# Substitutions in a helical minibinder against an RNase III domain protein

A tyrosine stood out from the binding site on the target, an RNase III domain-containing protein from Verrucomicrobiota. Beside it lay a largely hydrophobic helical surface, bordered by glutamates. Variants of a 73-residue minibinder were compared at this site, each made from the best design so far. All structures, and all gains or losses in binding, were computed rather than measured.

Target sequence: MEEQEKRTKAWVGDAVLALFAREWILRQTDIPLGERATIFKAMTCNQFLSSFGQPTQVEADIGIVYEREGLEAAFAYMEERLLPVFKKQRRNARQQGGWRKRASRL

Starting binder sequence: SEERRRASVGLINMYANVLYLMKRDGERARRKLREFRAAIDEVERSGVFSAAHIREMRARADRAEAELDRRAS

Backbone model:
């Protein structure tokens, strides 16, 4: 029961997270069309979610906020807690790529 | 609660599909948007969501339609 309920809430949370990612990407002016699928996967994958806890539990927490308080509240939750971390990780990954190119020239 | 969850996931996925199609295929996006509005009406009649939640979903449909109209002009 408890584990099944957690998975059911995570199913809802997965849909809500995917919608959030698509809305955020649509609003960005600096994401090339060819990168949108990659960024969507990066925002929604277990590797990213594991920054906050067990991925299924992270999705369940999003589902709980949505079911208790609605879609706008769930979006605010993700904007406050998930999005800043994603932006930082994306920025760091881009800097590491540039650093590696410079290092390889030596 | 199961009925509410199925309705939630269904509506959310339909709206996400509208957003996906919006820059790719405006005609398909409008057809999906009409389907989304019809689904909101059906869910409203079922009584599983609050009026406030239904208004929120309709507001999203209205914003999507306005955006599609801007792209068409």
């Amino acid at each position: 029961m408890e584990e099944q309920e957690k998975r059911t809430k995570a199913w809802v949370g997965d849909a809500v997270l995917a919608l959030f990612a698509r809305e955020w990407i649509l609003r960005q002016t600096d994401i090339p069309l060819g990168e949108r699928a990659t960024i969507f996967k990066a925002m929604t994958c277990n590797q990213f979610l594991s920054s906050f806890g067990q991925p299924t539990q992270v999705e369940a927490d999003i589902g709980i906020v949505y079911e208790r308080e609605g879609l706008e509240a769930a979006f605010a939750y993700m904007e406050e807690r998930l999005l800043p971390v994603f932006k930082k990780q994306r920025r760091n990954a881009r800097q590491q790529g540039g650093w590696r190119k410079r290092a390889s020239r030596l | 609660s199961e009925e509410r969850r199925r309705a939630s996931v269904g509506l959310i996925n339909m709206y996400a599909n509208v957003l996906y199609l919006m820059k790719r295929d405006g005609e398909r996006a409008r057809r999906k948007l009409r389907e989304f509005r019809a689904a909101i009406d059906e869910v409203e009649r079922s009584g599983v969501f609050s009026a406030a939640h239904i208004r929120e979903m309709r507001a999203r449909a209205d914003r999507a339609e306005a955006e599609l109209d801007r792209r068409a002009s």

In the starting model, binder helix 1 ran along the hydrophobic surface, with its V9 against target W11, V12 and A15, and its I12 against target A15, V16, L19 and the tyrosine, Y66. Binder helix 3 met Y66 through H53, and reached target L71 and E72 through E56 and R60.

## The acidic rim and the turn at target G70

In trial 1, L19M in the binder gave a far poorer predicted binder than the starting design. Binder L19, on helix 1, had rested against target E23, whereas the methionine variant could not be placed reliably on the target. A branched leucine may have suited the position better than a flexible methionine, but the contacts did not explain so large a loss. Leucine was retained.

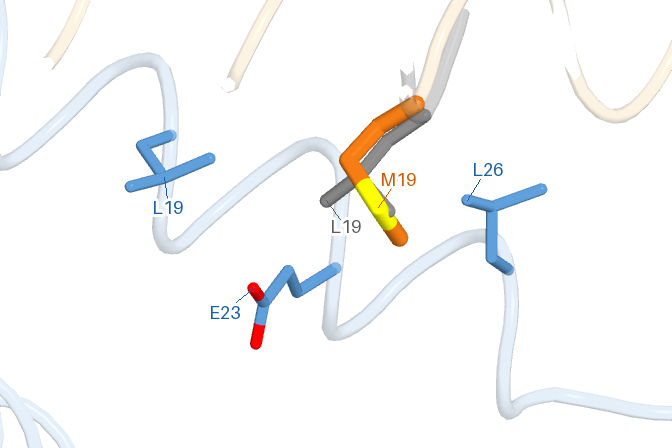
Binder substitution L19M near target L19, E23 and L26, with the old side chain in gray, the new one in orange and target residues in blue. Only one of the repeated predictions is pictured each time, with dashes for its possible hydrogen bonds; a bond that most other predictions lack is treated as absent in the text.

In trial 2, E56F sharply lowered predicted affinity and was set aside. Binder E56, on helix 3, had lain against target L71 and E72 and hydrogen-bonded to the E72 backbone, despite the nearby like charge. The variant yielded no dependable model of the complex. Phenylalanine cannot supply that hydrogen bond, which may have mattered more than any relief of repulsion.

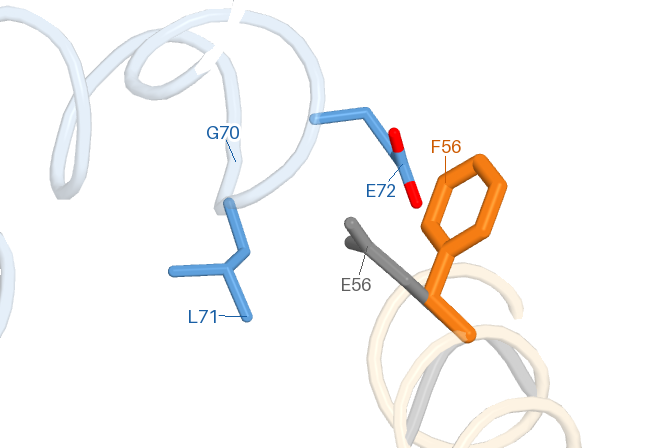
Binder substitution E56F, overlaid on the earlier design's pose, with target G70, L71 and E72.

When introduced in trial 3, A52L greatly improved modelled binding and was carried forward. The alanine on helix 3 had made no stable target contact, and the leucine only grazed target E69 and G70. Neighbouring binder H53, however, gained a hydrogen bond to the backbone of target Y66 and contacts with E67 and G70. Binder E56 no longer sat close to the charge of target E72, and binder Y20 lost contact with target R22. The larger side chain probably acted indirectly, by changing how helix 3 was seated.

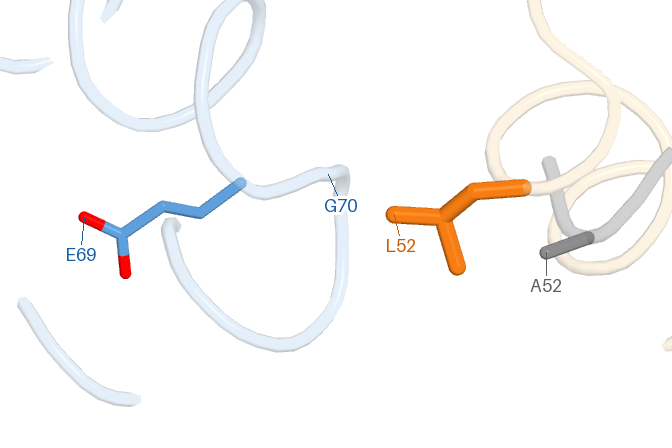
Binder substitution A52L beside target E69 and G70.

The R60H mutant of trial 4 showed greatly diminished predicted binding and was dropped. Binder R60, on helix 3, had formed salt bridges with target E23 and E72 while leaning on L71. Histidine kept the L71 contact and hydrogen-bonded to E72, but the salt bridges disappeared, as did the contacts of binder L19 with target L26 and binder H53 with target E67. A shorter, mostly neutral side chain was apparently unable to span these glutamates.

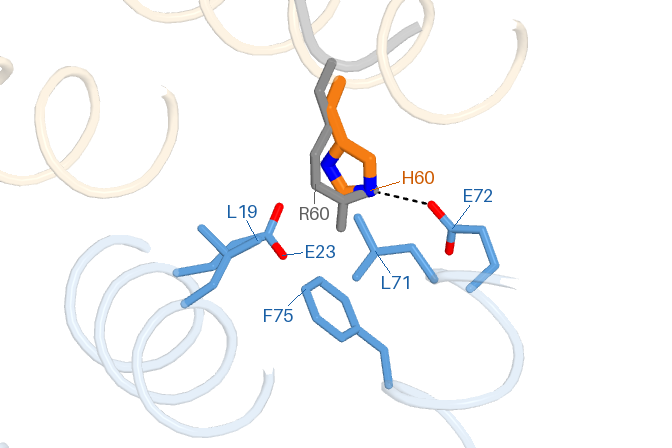
Binder substitution R60H among target L19, E23, L71, E72 and F75.

## The hydrophobic face of helix 1

When R5A+N17E was modelled in trial 5, the complex was stabilized, and both substitutions joined A52L in the best design so far. Binder R5 had formed salt bridges with target E5 and E67 and touched T8 and V12. Alanine gave these up and lay against target W11, while binder position 17 made no lasting contact before or after. A small nonpolar group may have suited the tryptophan ring, although neither substitution was tested alone.

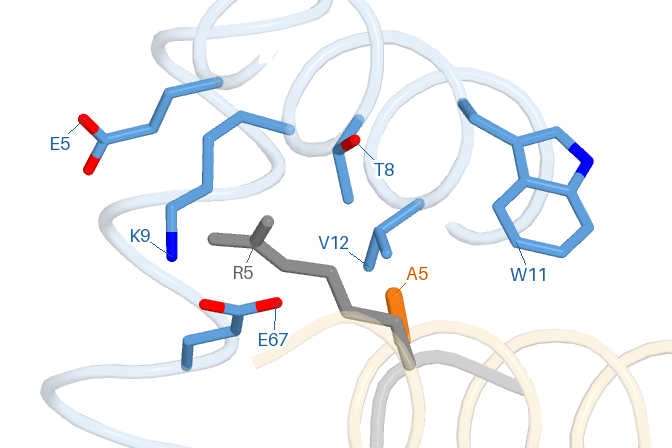
Binder substitution R5A with target E5, T8, W11, V12 and E67.

The R6I+I12D+Y15R variant of trial 6 was predicted to lose much of its affinity and was discarded. Binder R6 had contacted target W11, binder I12 had covered target A15, V16 and L19, and binder Y15 had also met target L19. No credible bound arrangement emerged for the variant. Burying an aspartate against nonpolar side chains was a plausible cause, but its cost could not be separated from the other changes.

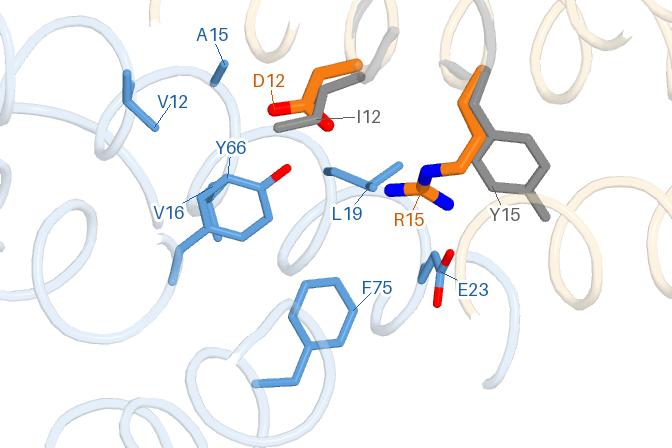
Binder substitutions I12D+Y15R, overlaid on the earlier design's pose, with target A15, V16, L19, E23 and Y66.

## Helix 3 and the target backbone

In trial 7, H53F produced what was computed to be a far poorer binder than the best design so far, so histidine stayed. Binder H53 had hydrogen-bonded to the backbone of target Y66 and fitted against Y66, E67 and G70. Phenylalanine kept only the packing with Y66. Binder E56 also lost its bond to the target E72 backbone and binder I12 lost target V16, though binder L19 gained target E23. The polar nitrogens of histidine seemed to position helix 3 in a way that a plain aromatic ring could not.

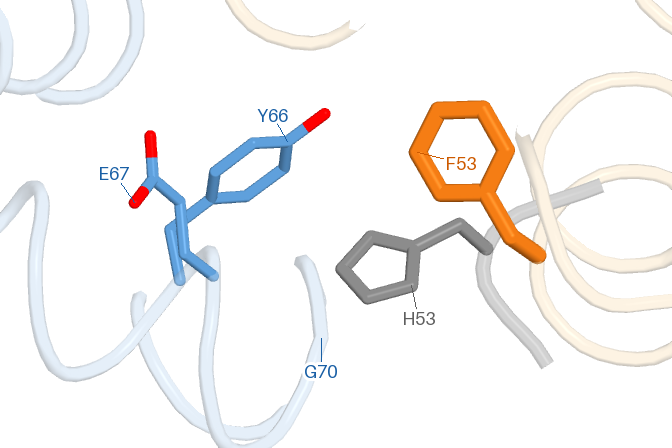
Binder substitution H53F beside target Y66, E67 and G70.

In trial 8, Y15L+E56Y+R60Y steeply lowered expected affinity and was not kept. The substitutions replaced the binder's ring against target L19, its glutamate bonded to the backbone of target L71 and E72, and its arginine paired with target E23 and E72. The variant's placement was too uncertain to assign new contacts. The result agreed with the single substitutions at positions 56 and 60, and said little about Y15L itself.

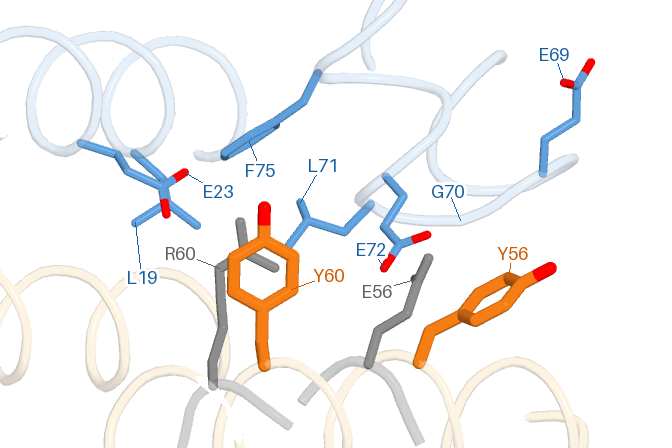
Binder substitutions E56Y+R60Y with target E23, G70, L71, E72 and F75.

## Helix 1 between target W11 and Y66

Introducing S8A in trial 9 had no appreciable effect on predicted binding, and serine was retained. Binder S8 had both touched target Y66 and hydrogen-bonded to it. Alanine preserved the packing without the bond. This suggested that the hydroxyl added little, as often happens when water can serve equally well as a hydrogen-bonding partner.

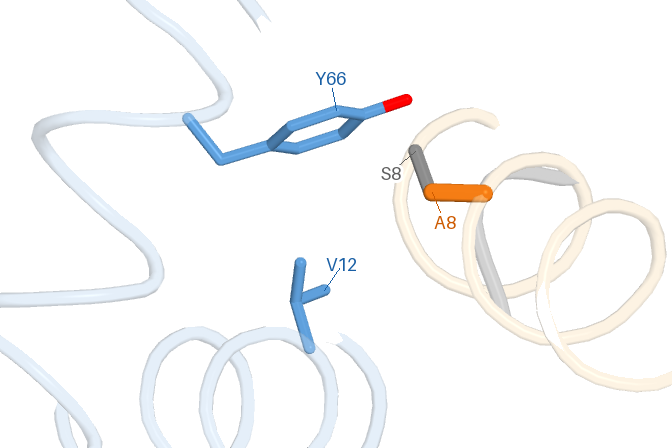
Binder substitution S8A beside target V12 and Y66.

For the V9M mutant of trial 10, computed binding was greatly diminished, and valine stayed. Binder V9 had nestled among target W11, V12 and A15, of which methionine reached only A15. Binder R6 also lost target W11, and binder I12 lost target V16. Because both side chains are hydrophobic, shape was the likely difference: the compact valine fitted a spot where the longer chain disturbed the surrounding packing.

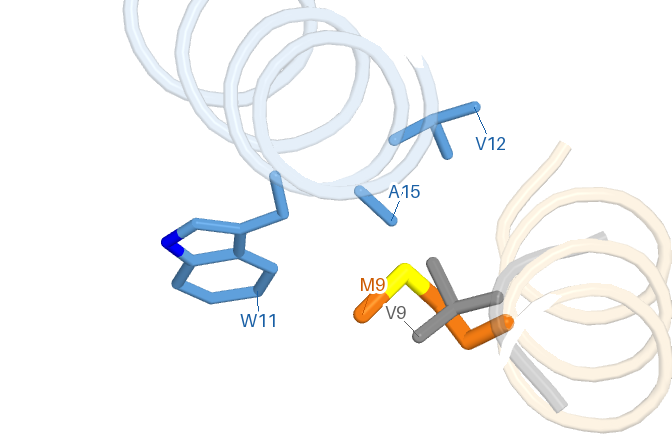
Binder substitution V9M among target W11, V12 and A15.

When R4L+S8Y+I12V was modelled in trial 11, the complex was strongly destabilized, and none of the substitutions was kept. Binder position 4 lost a marginal contact with target E67. The tyrosine at position 8 spread over target V12, Y66 and E67 without the serine's hydrogen bond, and the valine at position 12 still met target A15, V16 and L19. The contacts offered no clear explanation, although crowding at position 8 or looser filling at position 12 was possible.

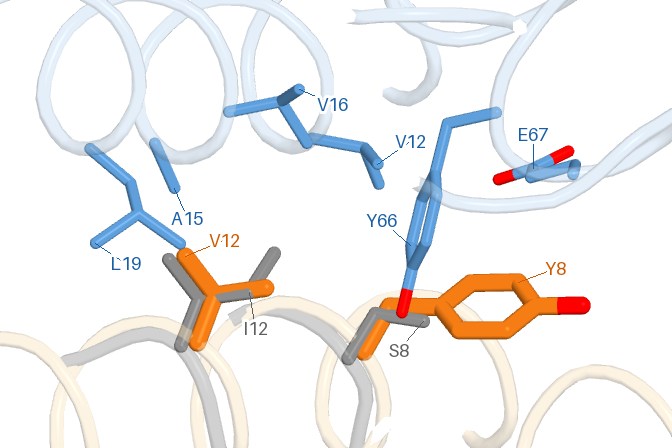
Binder substitutions S8Y+I12V with target V12, A15, V16, L19, Y66 and E67.

## The margins of the site and the glutamate pair

The N13H+K23N+R28T variant of trial 12 was expected to keep about the affinity of the best design so far, and did not replace it. Binder position 13 brushed target A15 with either side chain, and position 28 on helix 2 stayed out of contact. Binder K23 had rested on target L26 near the positive charge of R36, whereas asparagine only skimmed both. Binder R63 lost its salt bridge to target E72. Reduced repulsion and reduced contact may have offset each other.

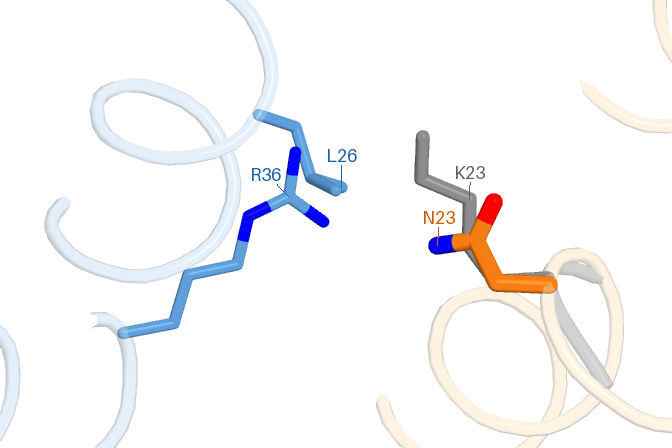
Binder substitution K23N beside target L26 and R36.

In trial 13, A39F+R60H gave a much poorer predicted binder and was rejected. Binder A39, on helix 2, had made no regular contact with the target, while R60 had bridged target E23 and E72 alongside L71. The variant had no well-defined position on the target. R60H alone had already caused a large loss, and there was no sign that the phenylalanine compensated for it.

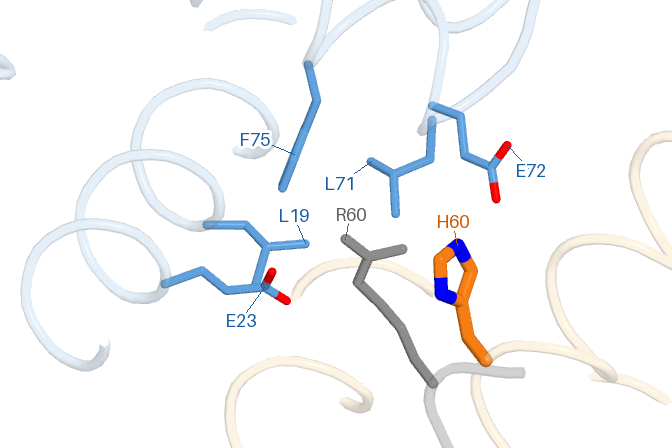
Binder substitution R60H with target L19, E23, L71, E72 and F75.

In trial 14, N13R+Y15R+A16T markedly lowered computed affinity and was not carried forward. Binder N13 had lightly touched target A15, binder Y15 had lain on target L19, and binder A16 had just reached target L19 and R22. No trustworthy complex was obtained. Y15R had also been present in trial 6, consistent with a preference for a ring over a charge against the target leucine, but neither trial isolated it.

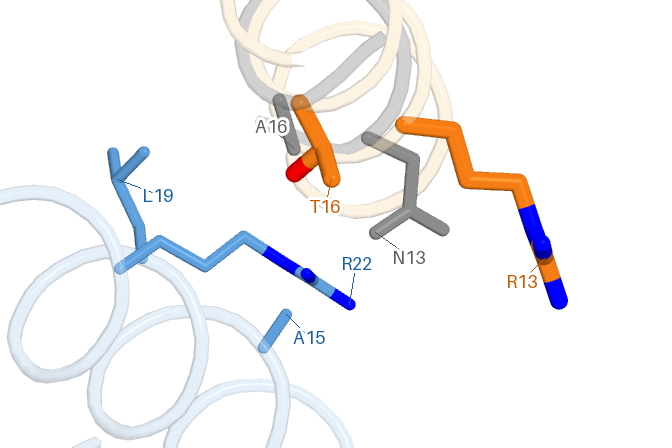
Binder substitutions N13R+A16T, overlaid on the earlier design's pose, with target A15, L19 and R22.

When introduced in trial 15, A5P+R63A left predicted binding essentially unchanged, and the best design so far stood. Proline kept the contact with target W11 and added T8, while binder S8 gained target V12 and binder R6 lost target W11. Its position near the start of helix 1 may explain why proline was tolerated. On helix 3, R63A removed a salt bridge with target E72, which therefore appeared more dispensable than those of binder R60, unless the proline masked its loss.

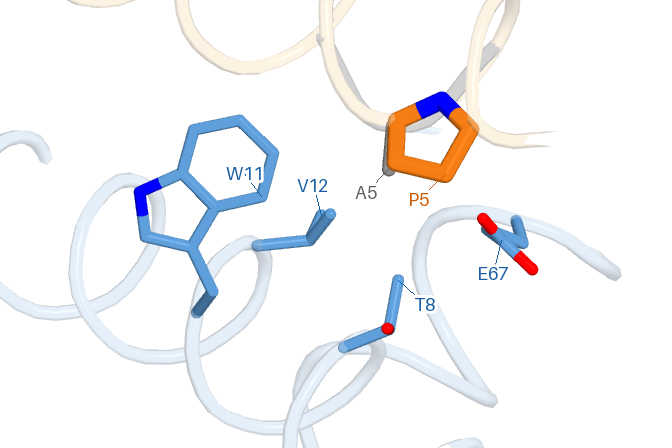
Binder substitution A5P with target T8, W11, V12 and E67.

## The surroundings of target Y66 and L26

The S8F+L19Y+E56Y mutant of trial 16 had severely diminished modelled binding and was set aside. Binder S8 had contacted target Y66, binder L19 had met target L26, and binder E56 had bonded to the backbone of target L71 and E72. With aromatic rings at these positions, the binding mode could not be established. Added bulk and lost backbone hydrogen bonds were both plausible causes, the latter in keeping with trial 2.

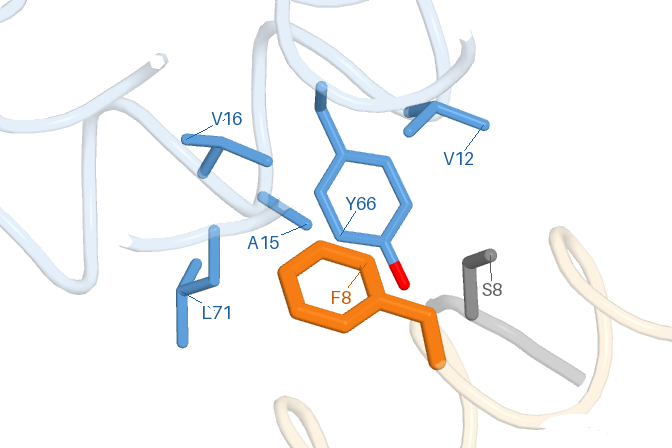
Binder substitution S8F among target V12, A15, V16, Y66 and L71.

When A16G+K23Q+F49L was modelled in trial 17, the complex was stabilized, and all three substitutions were carried forward. Glutamine at binder position 23 stayed against target L26 without placing a positive charge near R36. Glycine at position 16, like alanine, only grazed target L19 and R22, and loop position 49 lost a faint contact with target Y66. Binder I12 lost target V16, and binder R63 its salt bridge with target E72. Removing the repulsion while keeping packing that asparagine had weakened was a reasonable explanation, but the gain could be assigned only to the combination.

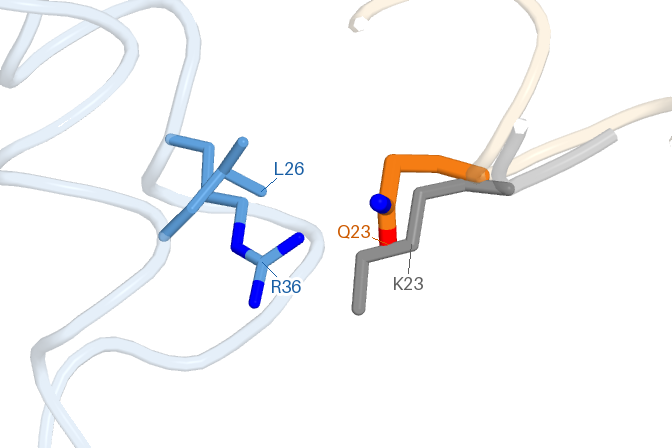
Binder substitution K23Q beside target L26 and R36.

The A5S+S8K+H53K variant of trial 18 was predicted to lose affinity and was not adopted. Binder S5 still touched target W11. Both lysines lay against target Y66 and E67, with K8 forming a salt bridge to E67 and K53 bonding to its backbone, but the hydrogen bonds to Y66 and the contact with G70 were gone. Binder Q23 gained contact with target L33 and a hydrogen bond to R36, and binder R4 no longer sat near the like charge of target K9. Losing the histidine's fit may have outweighed these gains, although the substitutions were not separated.

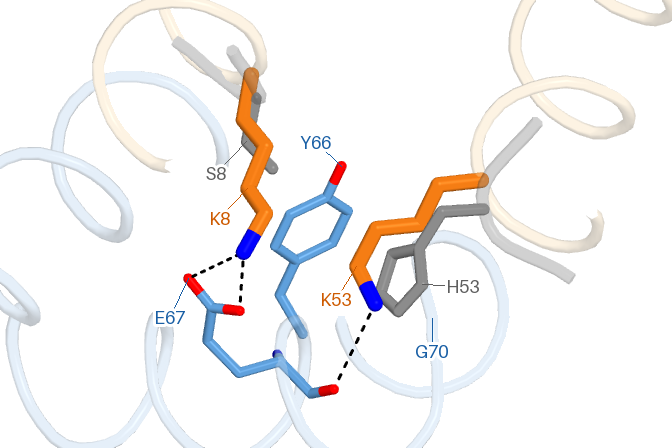
Binder substitutions S8K+H53K with target Y66, E67 and G70.

## The whole interface

The best design overall came from trial 17 and carried R5A+A16G+N17E+K23Q+F49L+A52L. It was predicted to bind far better than the starting design, and its interface was modelled with confidence.

Final binder sequence: SEERARASVGLINMYGEVLYLMQRDGERARRKLREFRAAIDEVERSGVLSALHIREMRARADRAEAELDRRAS

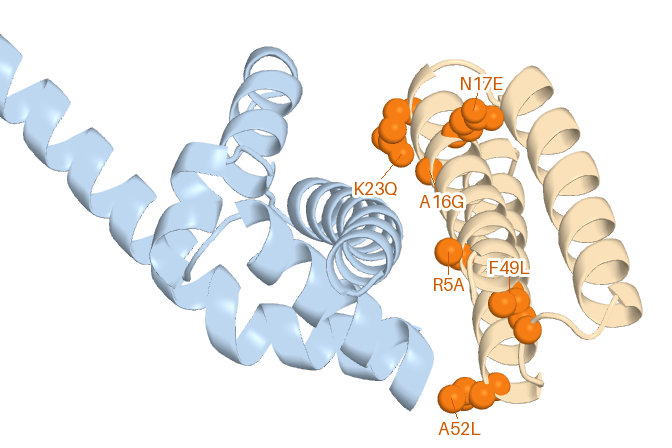
The whole final complex, with the target in pale blue, the binder in pale orange and the side chains that differ from the start as orange spheres.

On helix 1, the predictions favored closely fitting hydrophobic side chains: a compact valine at position 9 against target W11, V12 and A15, and a leucine at position 19 against target L26. Binder I12 and Y15 completed this face over target L19, although they were varied only in combinations. Small side chains suited position 5, against target W11, and position 8, against target Y66. A neutral glutamine at position 23, near target R36, belonged to a favored combination.

On helix 3, the predictions favored specific polar groups: histidine at position 53 for the backbone of target Y66, glutamate at 56 for the backbone of target L71 and E72, and arginine at 60 between target E23 and E72. Leucine at position 52 appeared to support this arrangement with little contact of its own, whereas binder R63 seemed replaceable.

The changes most clearly disfavored were methionine at binder position 9 or 19, phenylalanine at 53 or 56, and histidine at 60. On the weaker evidence of combined substitutions, the predictions also argued against large side chains at position 8 and charged ones at 12 or 15.